Scientist: The target is a DUF2914 domain-containing protein from unclassified Elusimicrobiota, possibly just one domain of it, and the binder is a nanobody, numbered sequentially rather than by an antibody scheme.

Target sequence: MKKHLMAVAVMATAACALYAQTPQAQQPEAPGITVEKITAAASVENREPVGESAVFPKGTVRVYVWTKIAALSAPVKIKHVYYYEGRKAAEVELAVNSSPYRVWSNKSVRPGNWKVDVTDEAGTVLATLEFSVTSEEAAQPNP

Starting nanobody: QVQLQESGGGLVQPGGSLRLSCAASGTIISESLMGWYRQAPGKERELVASIFKSGSTFYAESVEGRFTISRDNVKNTLYLQMNSLKPEDTAMYYCRDEDTGSWGQGTQVTVSS

Folding the sequences together gives this model.
Amino acid sequence: MKKHLMAVAVMATAACALYAQTPQAQQPEAPGITVEKITAAASVENREPVGESAVFPKGTVRVYVWTKIAALSAPVKIKHVYYYEGRKAAEVELAVNSSPYRVWSNKSVRPGNWKVDVTDEAGTVLATLEFSVTSEEAAQPNP
Amino acid sequence: QVQLQESGGGLVQPGGSLRLSCAASGTIISESLMGWYRQAPGKERELVASIFKSGSTFYAESVEGRFTISRDNVKNTLYLQMNSLKPEDTAMYYCRDEDTGSWGQGTQVTVSS
């Protein structure tokens, strides 16, 4: 009869393993930082973007990237990571001192396609923006 | 040669909707940065919306939440869905291939009661 005691012990062990499967397997928590708005602009005045666009004309030498950040645990730091034609061109660390908070960076630019990632300090991408600097002359009406 | 042909403009009441189309030849819309521009009488032409090769989009603040840019890569056609139209949306609307600098001829949108 002692063989049946071993079988009961094995079933008891299996029963203990089942309690560990909680269907509440949590998704990784968000970083507590939200990008409420991201935009590219010709300038920043009074803490607001001016001349927002996705396309900047030939001869543009500098573009501003402006973000409005909500952060549960301010003060925190974020980064604006600039890519030119798919290659990292610059990385700008920015302090977010309260919530919500307006922060911006700027970069000298050249014609082509630009991407900016907003990241936390760990490099987690929170938002992405694309803009272009055209090599063509200013827009003309259709002839 | 790149050719862009807009259509779908017209007269509509405030709060109405229109869908603009831009049929393209001589370029592949999915491989270009494409845009919709508008020009109201007495105003400069302004960018309304863009769609990047990646599918990322841009909207002017005045139209965000009301307008949607999209493309059909099989038909090689760019779209602008315009909802909740206002009198200030009245303009000639143009599509543009930003990579080549090419423009369409435009389609008139008039929003009036």
């Amino acid at each position: 009869m002692k063989k049946h005691l071993m079988a009961v012990a094995v079933m008891a062990t299996a029963a203990c393993a089942l309690y560990a499967q909680t269907p509440q397997a949590q998704q990784p928590e968000a970083p507590g930082i939200t990008v409420e708005k991201i935009t590219a602009a010709a300038s920043v005045e009074n803490r607001e973007p001016v001349g927002e666009s996705a396309v900047f004309p030939k001869g543009t030498v500098r573009v501003y990237v402006w973000t409005k950040i909500a952060a549960l645990s301010a003060p925190v730091k974020i980064k604006h990571v600039y890519y030119y034609e798919g290659r990292k061109a610059a990385e700008v660390e920015l302090a977010v001192n309260s919530s919500p908070y307006r922060v911006w960076s700027n970069k000298s630019v050249r014609p082509g396609n630009w991407k900016v990632d907003v990241t936390d300090e760990a490099g987690t991408v929170l938002a992405t923006l694309e803009f272009s600097v055209t090599s063509e002359e200013a827009a003309q009406p259709n002839p | 040669q790149v050719q862009l042909q807009e259509s779908g403009g017209g007269l509509v009441q405030p709060g109405g909707s229109l869908r603009l189309s831009c049929a393209a030849s001589g370029t592949i819309i999915s491989e270009s940065l494409m845009g919709w521009y508008r020009q109201a009488p007495g105003k400069e032409r302004e960018l309304v919306a863009s769609i990047f090769k990646s599918g990322s989009t841009f909207y002017a603040e005045s139209v965000e939440g009301r307008f949607t840019i999209s493309r059909d890569n099989v038909k090689n056609t760019l779209y602008l869905q315009m909802n909740s139209l206002k009198p200030e949306d009245t303009a000639m609307y143009y599509c543009r291939d930003e990579d080549t600098g090419s423009w369409g001829q435009g389609t008139q949108v008039t929003v009036s009661s």

Where does it sit?

Colleague: Across the target's loop from Glu52 to Val55, a strand carrying Glu130 and Phe131, and the tail around Ala139 to Pro141. All structures and binding effects here are computed, not measured.

The binder's CDR2 supplies Phe52 and Phe58 for packing, and Ser54 and Ser56 for hydrogen bonds to target Glu130. Its Leu47 and Glu98 lie against target Val55, while its Arg45 and Trp103 meet the tail. This design is our first reference.

Scientist: Should Asp99Tyr go into the affinity-maturation round?

Colleague: Yes, it is predicted to boost binding. The binder's Asp99, in CDR3, only grazes target Glu136, whereas tyrosine rests against target Asn113 and hydrogen-bonds to it. The gain could come from that contact or from removing a negative charge near an acidic residue. This design becomes the reference.

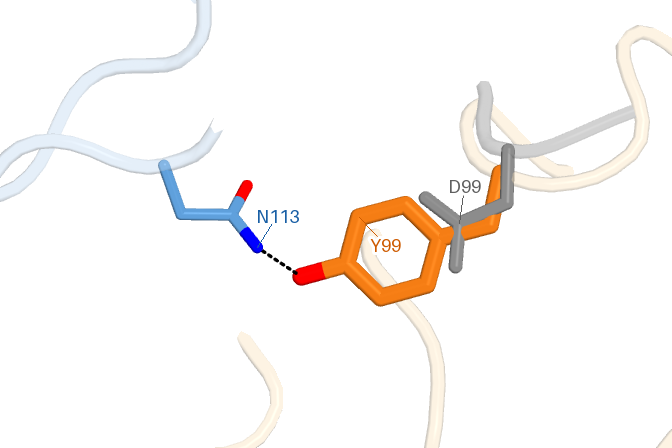
Asp99Tyr beside target Asn113, with the old side chain in gray, the new one in orange and target residues in blue. Dashes in these pictures mark polar contacts in a single prediction; the description keeps to bonds found in a majority of the models.

Scientist: Does Glu98Leu make this a better or a worse binder?

Colleague: A much worse one, by prediction. The binder's Glu98, also in CDR3, lies against target Val55. Leucine might seem a natural partner for valine, yet the variant has no reliable placement on the target. The contacts don't explain why, though glutamate may help shape the binder's loop.

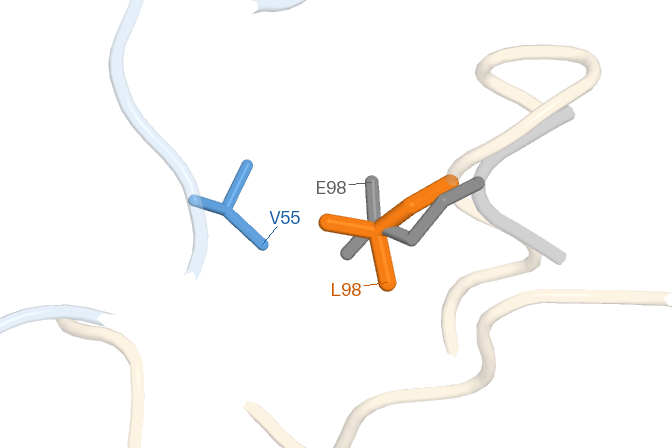
Glu98Leu with target Val55.

Scientist: Does Arg96Gly sacrifice binding strength?

Colleague: Yes, predicted strength falls. Neither residue keeps a lasting contact with the target from this spot at the base of CDR3, so the effect is probably indirect. Glycine may leave the loop too flexible.

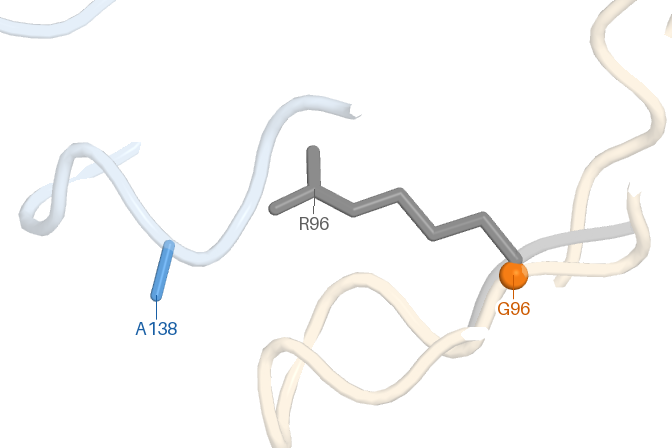
Arg96Gly with target Ala138.

Scientist: I'm tempted to drop Ser54His from the panel. Would that mean missing a better binder?

Colleague: No, drop it; predicted binding declines sharply. The binder's Ser54 hydrogen-bonds to target Glu130, and with histidine the complex can't be modelled with confidence. Histidine can donate a hydrogen bond too, but its ring probably can't reproduce the short reach and angle of serine's hydroxyl.

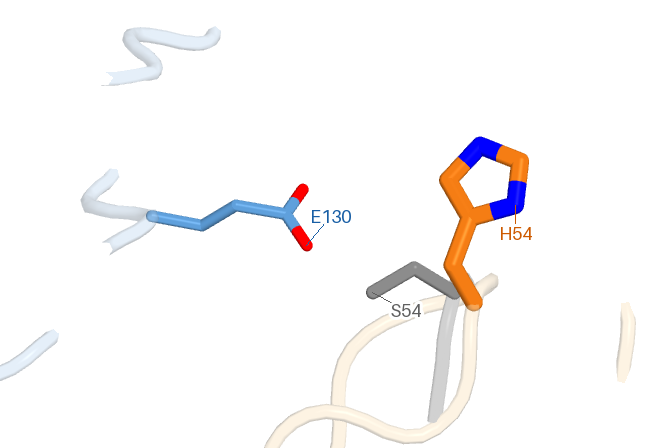
Ser54His laid onto the earlier design's pose, with target Glu130.

Scientist: Would Ser54Gly + Tyr99Phe count as an affinity-maturing change?

Colleague: No, it badly erodes predicted affinity, and the docking becomes uncertain. Each swap removes a binder hydroxyl, from the serine bonded to target Glu130 and the tyrosine bonded to target Asn113. We can't divide the blame, though both designs that replace Ser54 fare poorly.

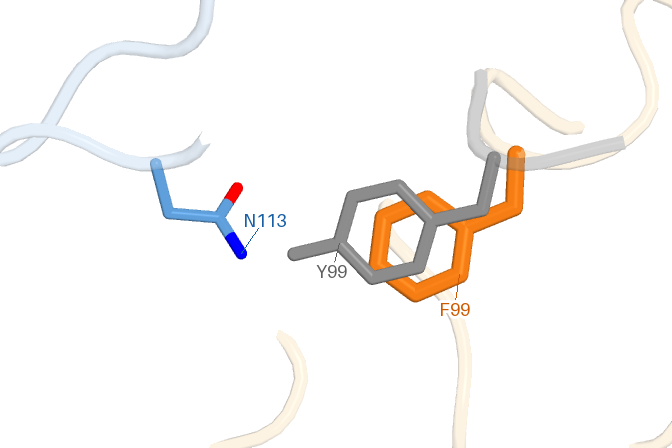
Tyr99Phe with target Asn113.

Scientist: Which better describes Ser50Leu + Phe58Tyr: stronger than the reference, or weaker?

Colleague: Far weaker, the predictions say. In CDR2, the binder's Ser50 just brushes target Ala54 and Val55, and leucine presses against both. But where Phe58 covers target Glu52, Ser53 and Ala54, tyrosine keeps only Ala54, and the binder's Phe52 loses its own contact with that alanine. Added bulk may push the target loop out of register, though either swap could be responsible.

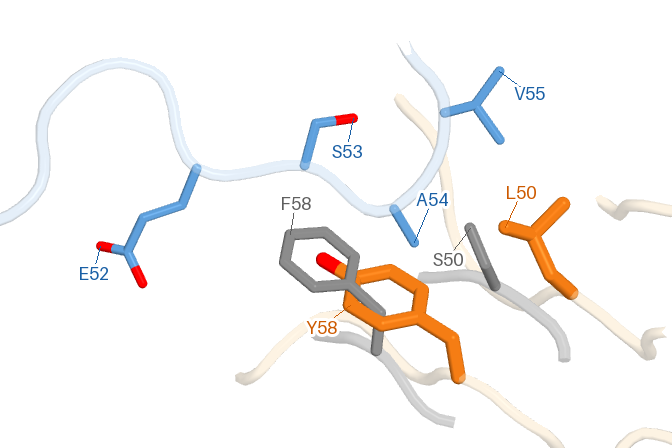
Ser50Leu + Phe58Tyr with target Glu52, Ser53, Ala54 and Val55.

Scientist: Should Phe52Leu go forward for maturation?

Colleague: No, it seems to undermine predicted binding severely. The binder's Phe52 bridges target Ala54 in the loop and Glu130 and Phe131 in the strand. With leucine, no dependable binding arrangement emerges. Leucine is hydrophobic too, but it is shorter and lacks the flat face that may be needed to span both parts.

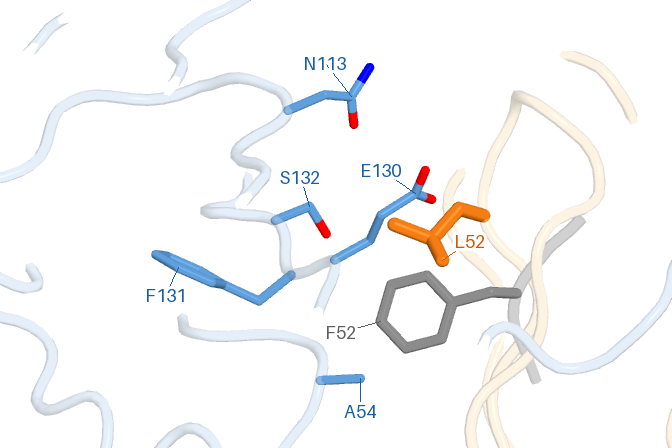
Phe52Leu with target Ala54, Asn113, Glu130, Phe131 and Ser132.

Scientist: How would you assess Phe52Trp + Thr100Asn, better or worse?

Colleague: Much worse in the predictions, with no trustworthy pose. Tryptophan keeps an aromatic face at binder position 52, but its double ring may be too large for the space by target Ala54 and Phe131. Thr100, in CDR3, only skims target Glu136, so I suspect the tryptophan, although this design doesn't isolate it.

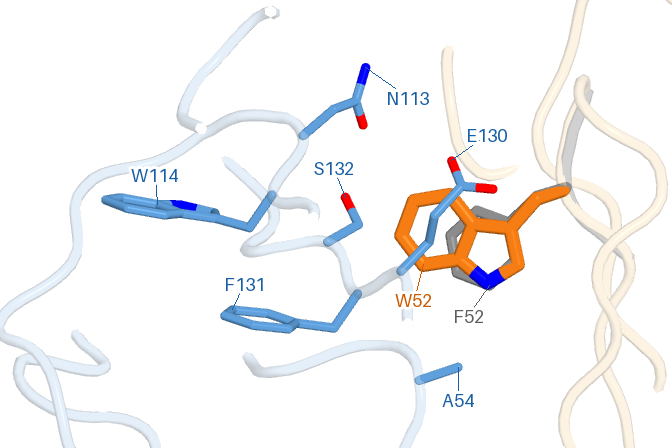
Phe52Trp laid onto the earlier design's pose, with target Ala54, Asn113, Trp114, Glu130, Phe131 and Ser132.

Scientist: Does Tyr99Ser cost binding strength?

Colleague: No, predicted strength is about the same. The binder loses both its packing and its hydrogen bond with target Asn113, and serine forms no stable contact in their place. That suggests the earlier gain owes more to removing aspartate than to adding tyrosine. The reference keeps Tyr99.

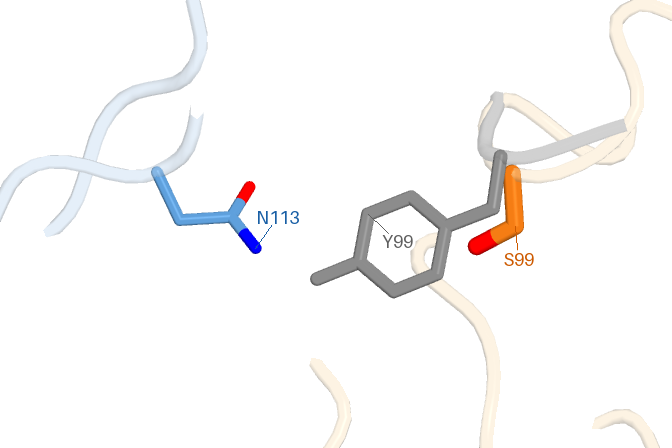
Tyr99Ser with target Asn113.

Scientist: Would I miss a better binder by dropping Phe52Leu + Arg96Tyr?

Colleague: No, binding is expected to fall steeply. The binder again gives up the ring that meets target Ala54, Glu130 and Phe131, and its position becomes unclear. Phe52Leu does that alone, so we learn only that tyrosine in place of the noncontacting Arg96 doesn't rescue it.

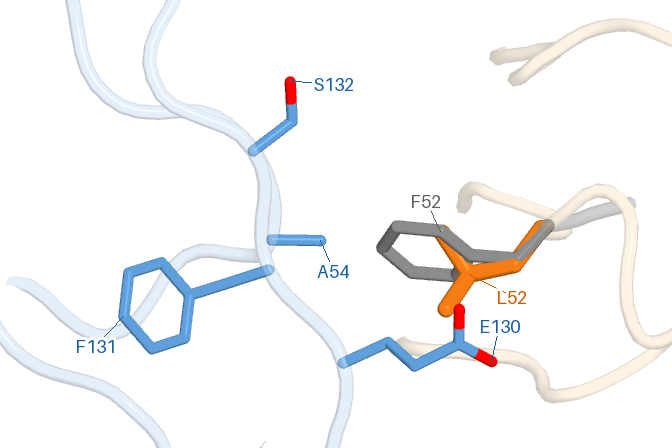
Phe52Leu laid onto the earlier design's pose, with target Ala54, Glu130, Phe131 and Ser132.

Scientist: Would Phe52Met be considered affinity-maturing?

Colleague: No, computed affinity drops a long way. Methionine is flexible and can adapt to many hydrophobic pockets, yet here it yields no convincing complex. The patch around target Ala54 and Phe131 seems to need a rigid ring from the binder.

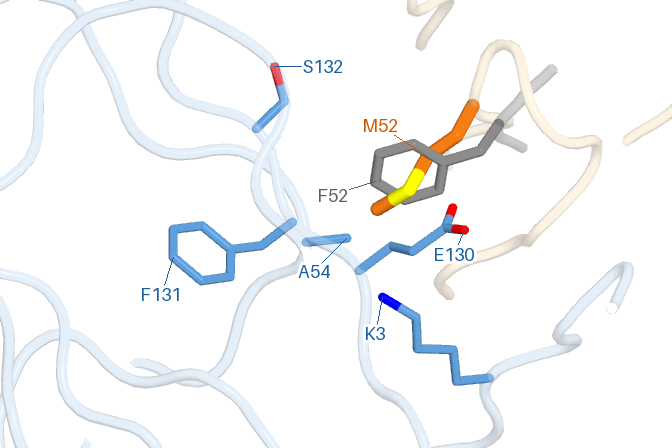
Phe52Met with target Lys3, Ala54, Glu130, Phe131 and Ser132.

Scientist: Is the Phe52Tyr variant stronger or weaker than the reference?

Colleague: It is modelled as far weaker, again without a credible placement. Tyrosine keeps the ring and adds only a hydroxyl, so being aromatic isn't enough. That hydroxyl may lack room, or a polar partner, where the binder meets target Ala54, Glu130 and Phe131.

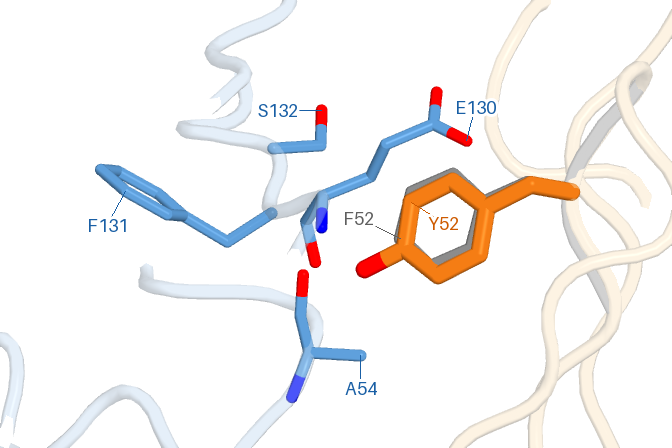
Phe52Tyr laid onto the earlier design's pose, with target Ala54, Glu130, Phe131 and Ser132.

Scientist: Does Phe52Tyr + Phe58Leu belong in the maturation round?

Colleague: No, it appears to weaken predicted binding greatly, and leaves the pose in doubt. Besides adding that hydroxyl, it removes the binder ring lying along target Glu52, Ser53 and Ala54. Since Phe52Tyr is so damaging alone, we can't judge Leu58 beyond saying that it doesn't compensate.

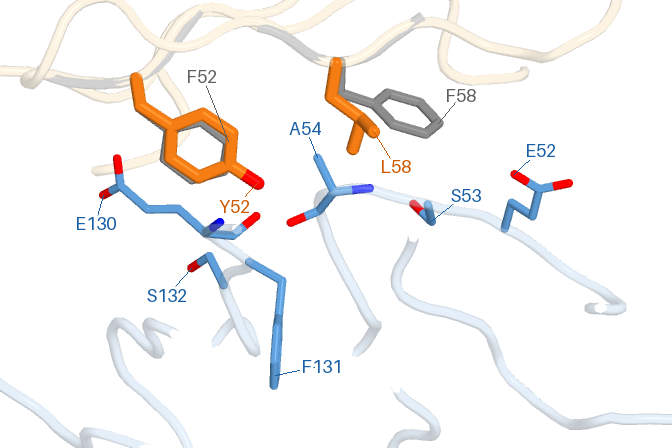
Phe52Tyr + Phe58Leu laid onto the earlier design's pose, with target Glu52, Ser53, Ala54, Glu130, Phe131 and Ser132.

Scientist: Do we get a better or a worse binder from Ser50Ala + Arg96His?

Colleague: A better one, by prediction. Alanine gives up serine's faint touch on target Ala54 and Val55, and histidine, like arginine, has no persistent target contact. So the contacts don't explain the gain, and neither swap can claim it alone. A small nonpolar residue at binder position 50 may suit that nonpolar loop, or histidine may support CDR3 better. Both swaps join Tyr99 in the new reference.

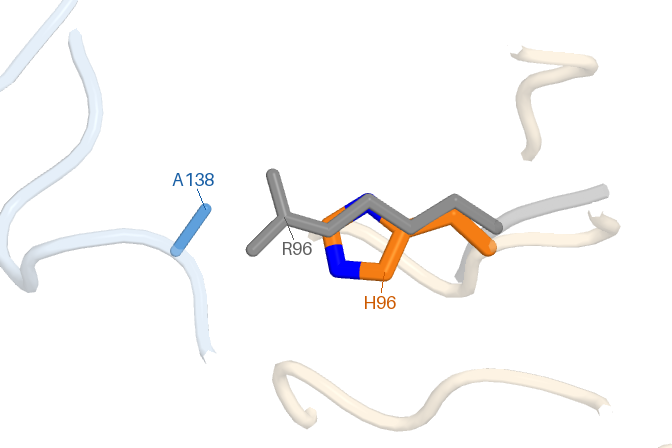
Arg96His with target Ala138.

Scientist: Does Ala50Ser + Tyr99Asp sacrifice strength?

Colleague: Yes, a great deal of predicted strength. The binder's restored Ser50 again brushes target Ala54 and Val55, while Asp99 loses the contacts with target Asn113 and gains no lasting ones. This fits aspartate being unwelcome there, but the serine may contribute too. His96 evidently can't hold the gains by itself.

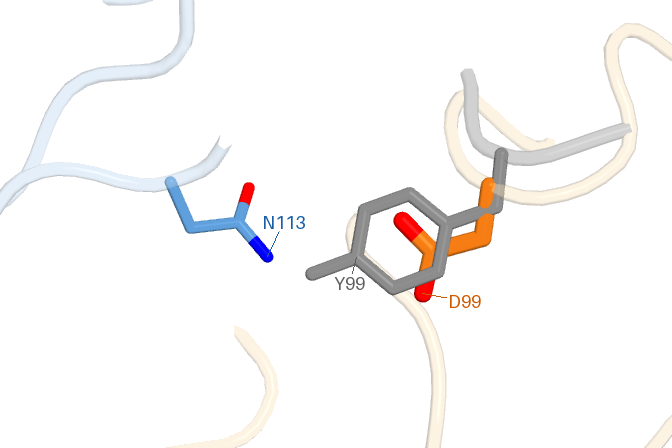
Tyr99Asp with target Asn113.

Scientist: Which design comes out best overall?

Colleague: The one with Ser50Ala + Arg96His + Asp99Tyr. It is predicted to bind far better than the starting nanobody, with a confidently modelled interface.

Final sequence: QVQLQESGGGLVQPGGSLRLSCAASGTIISESLMGWYRQAPGKERELVAAIFKSGSTFYAESVEGRFTISRDNVKNTLYLQMNSLKPEDTAMYYCHDEYTGSWGQGTQVTVSS

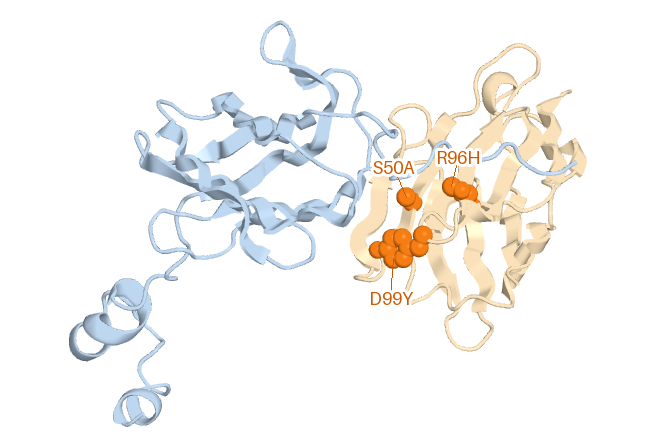
The whole final complex, with the target in pale blue, the binder in pale orange and side chains that differ from the start as orange spheres.

Scientist: So what does this target want from a binder?

Colleague: The predictions favor keeping the CDR2 contacts intact. Binder position 52 wants phenylalanine against target Ala54, Glu130 and Phe131, with neither aliphatic side chains nor tyrosine substituting. Ser54 and Ser56 offer small hydroxyls to target Glu130, and Phe58 covers the target loop, although Ser56 is never varied and Phe58 never alone.

Glu98 is best left beside target Val55, along with Leu47. The framework holds the target's tail: Arg45 and Trp103 hydrogen-bond to the backbone of Ala139, and they and Tyr94 lie against Pro141. The binder's Glu61 remains near the like-charged target Glu52, an untested possible repulsion.

The room for predicted improvement lies around those anchors, with neutral tyrosine or serine at binder position 99, and alanine at 50 paired with histidine at 96. The predictions argue against aspartate at 99, leucine at 98, glycine at 96, histidine at 54 and, more tentatively, extra bulk at 50 or 58.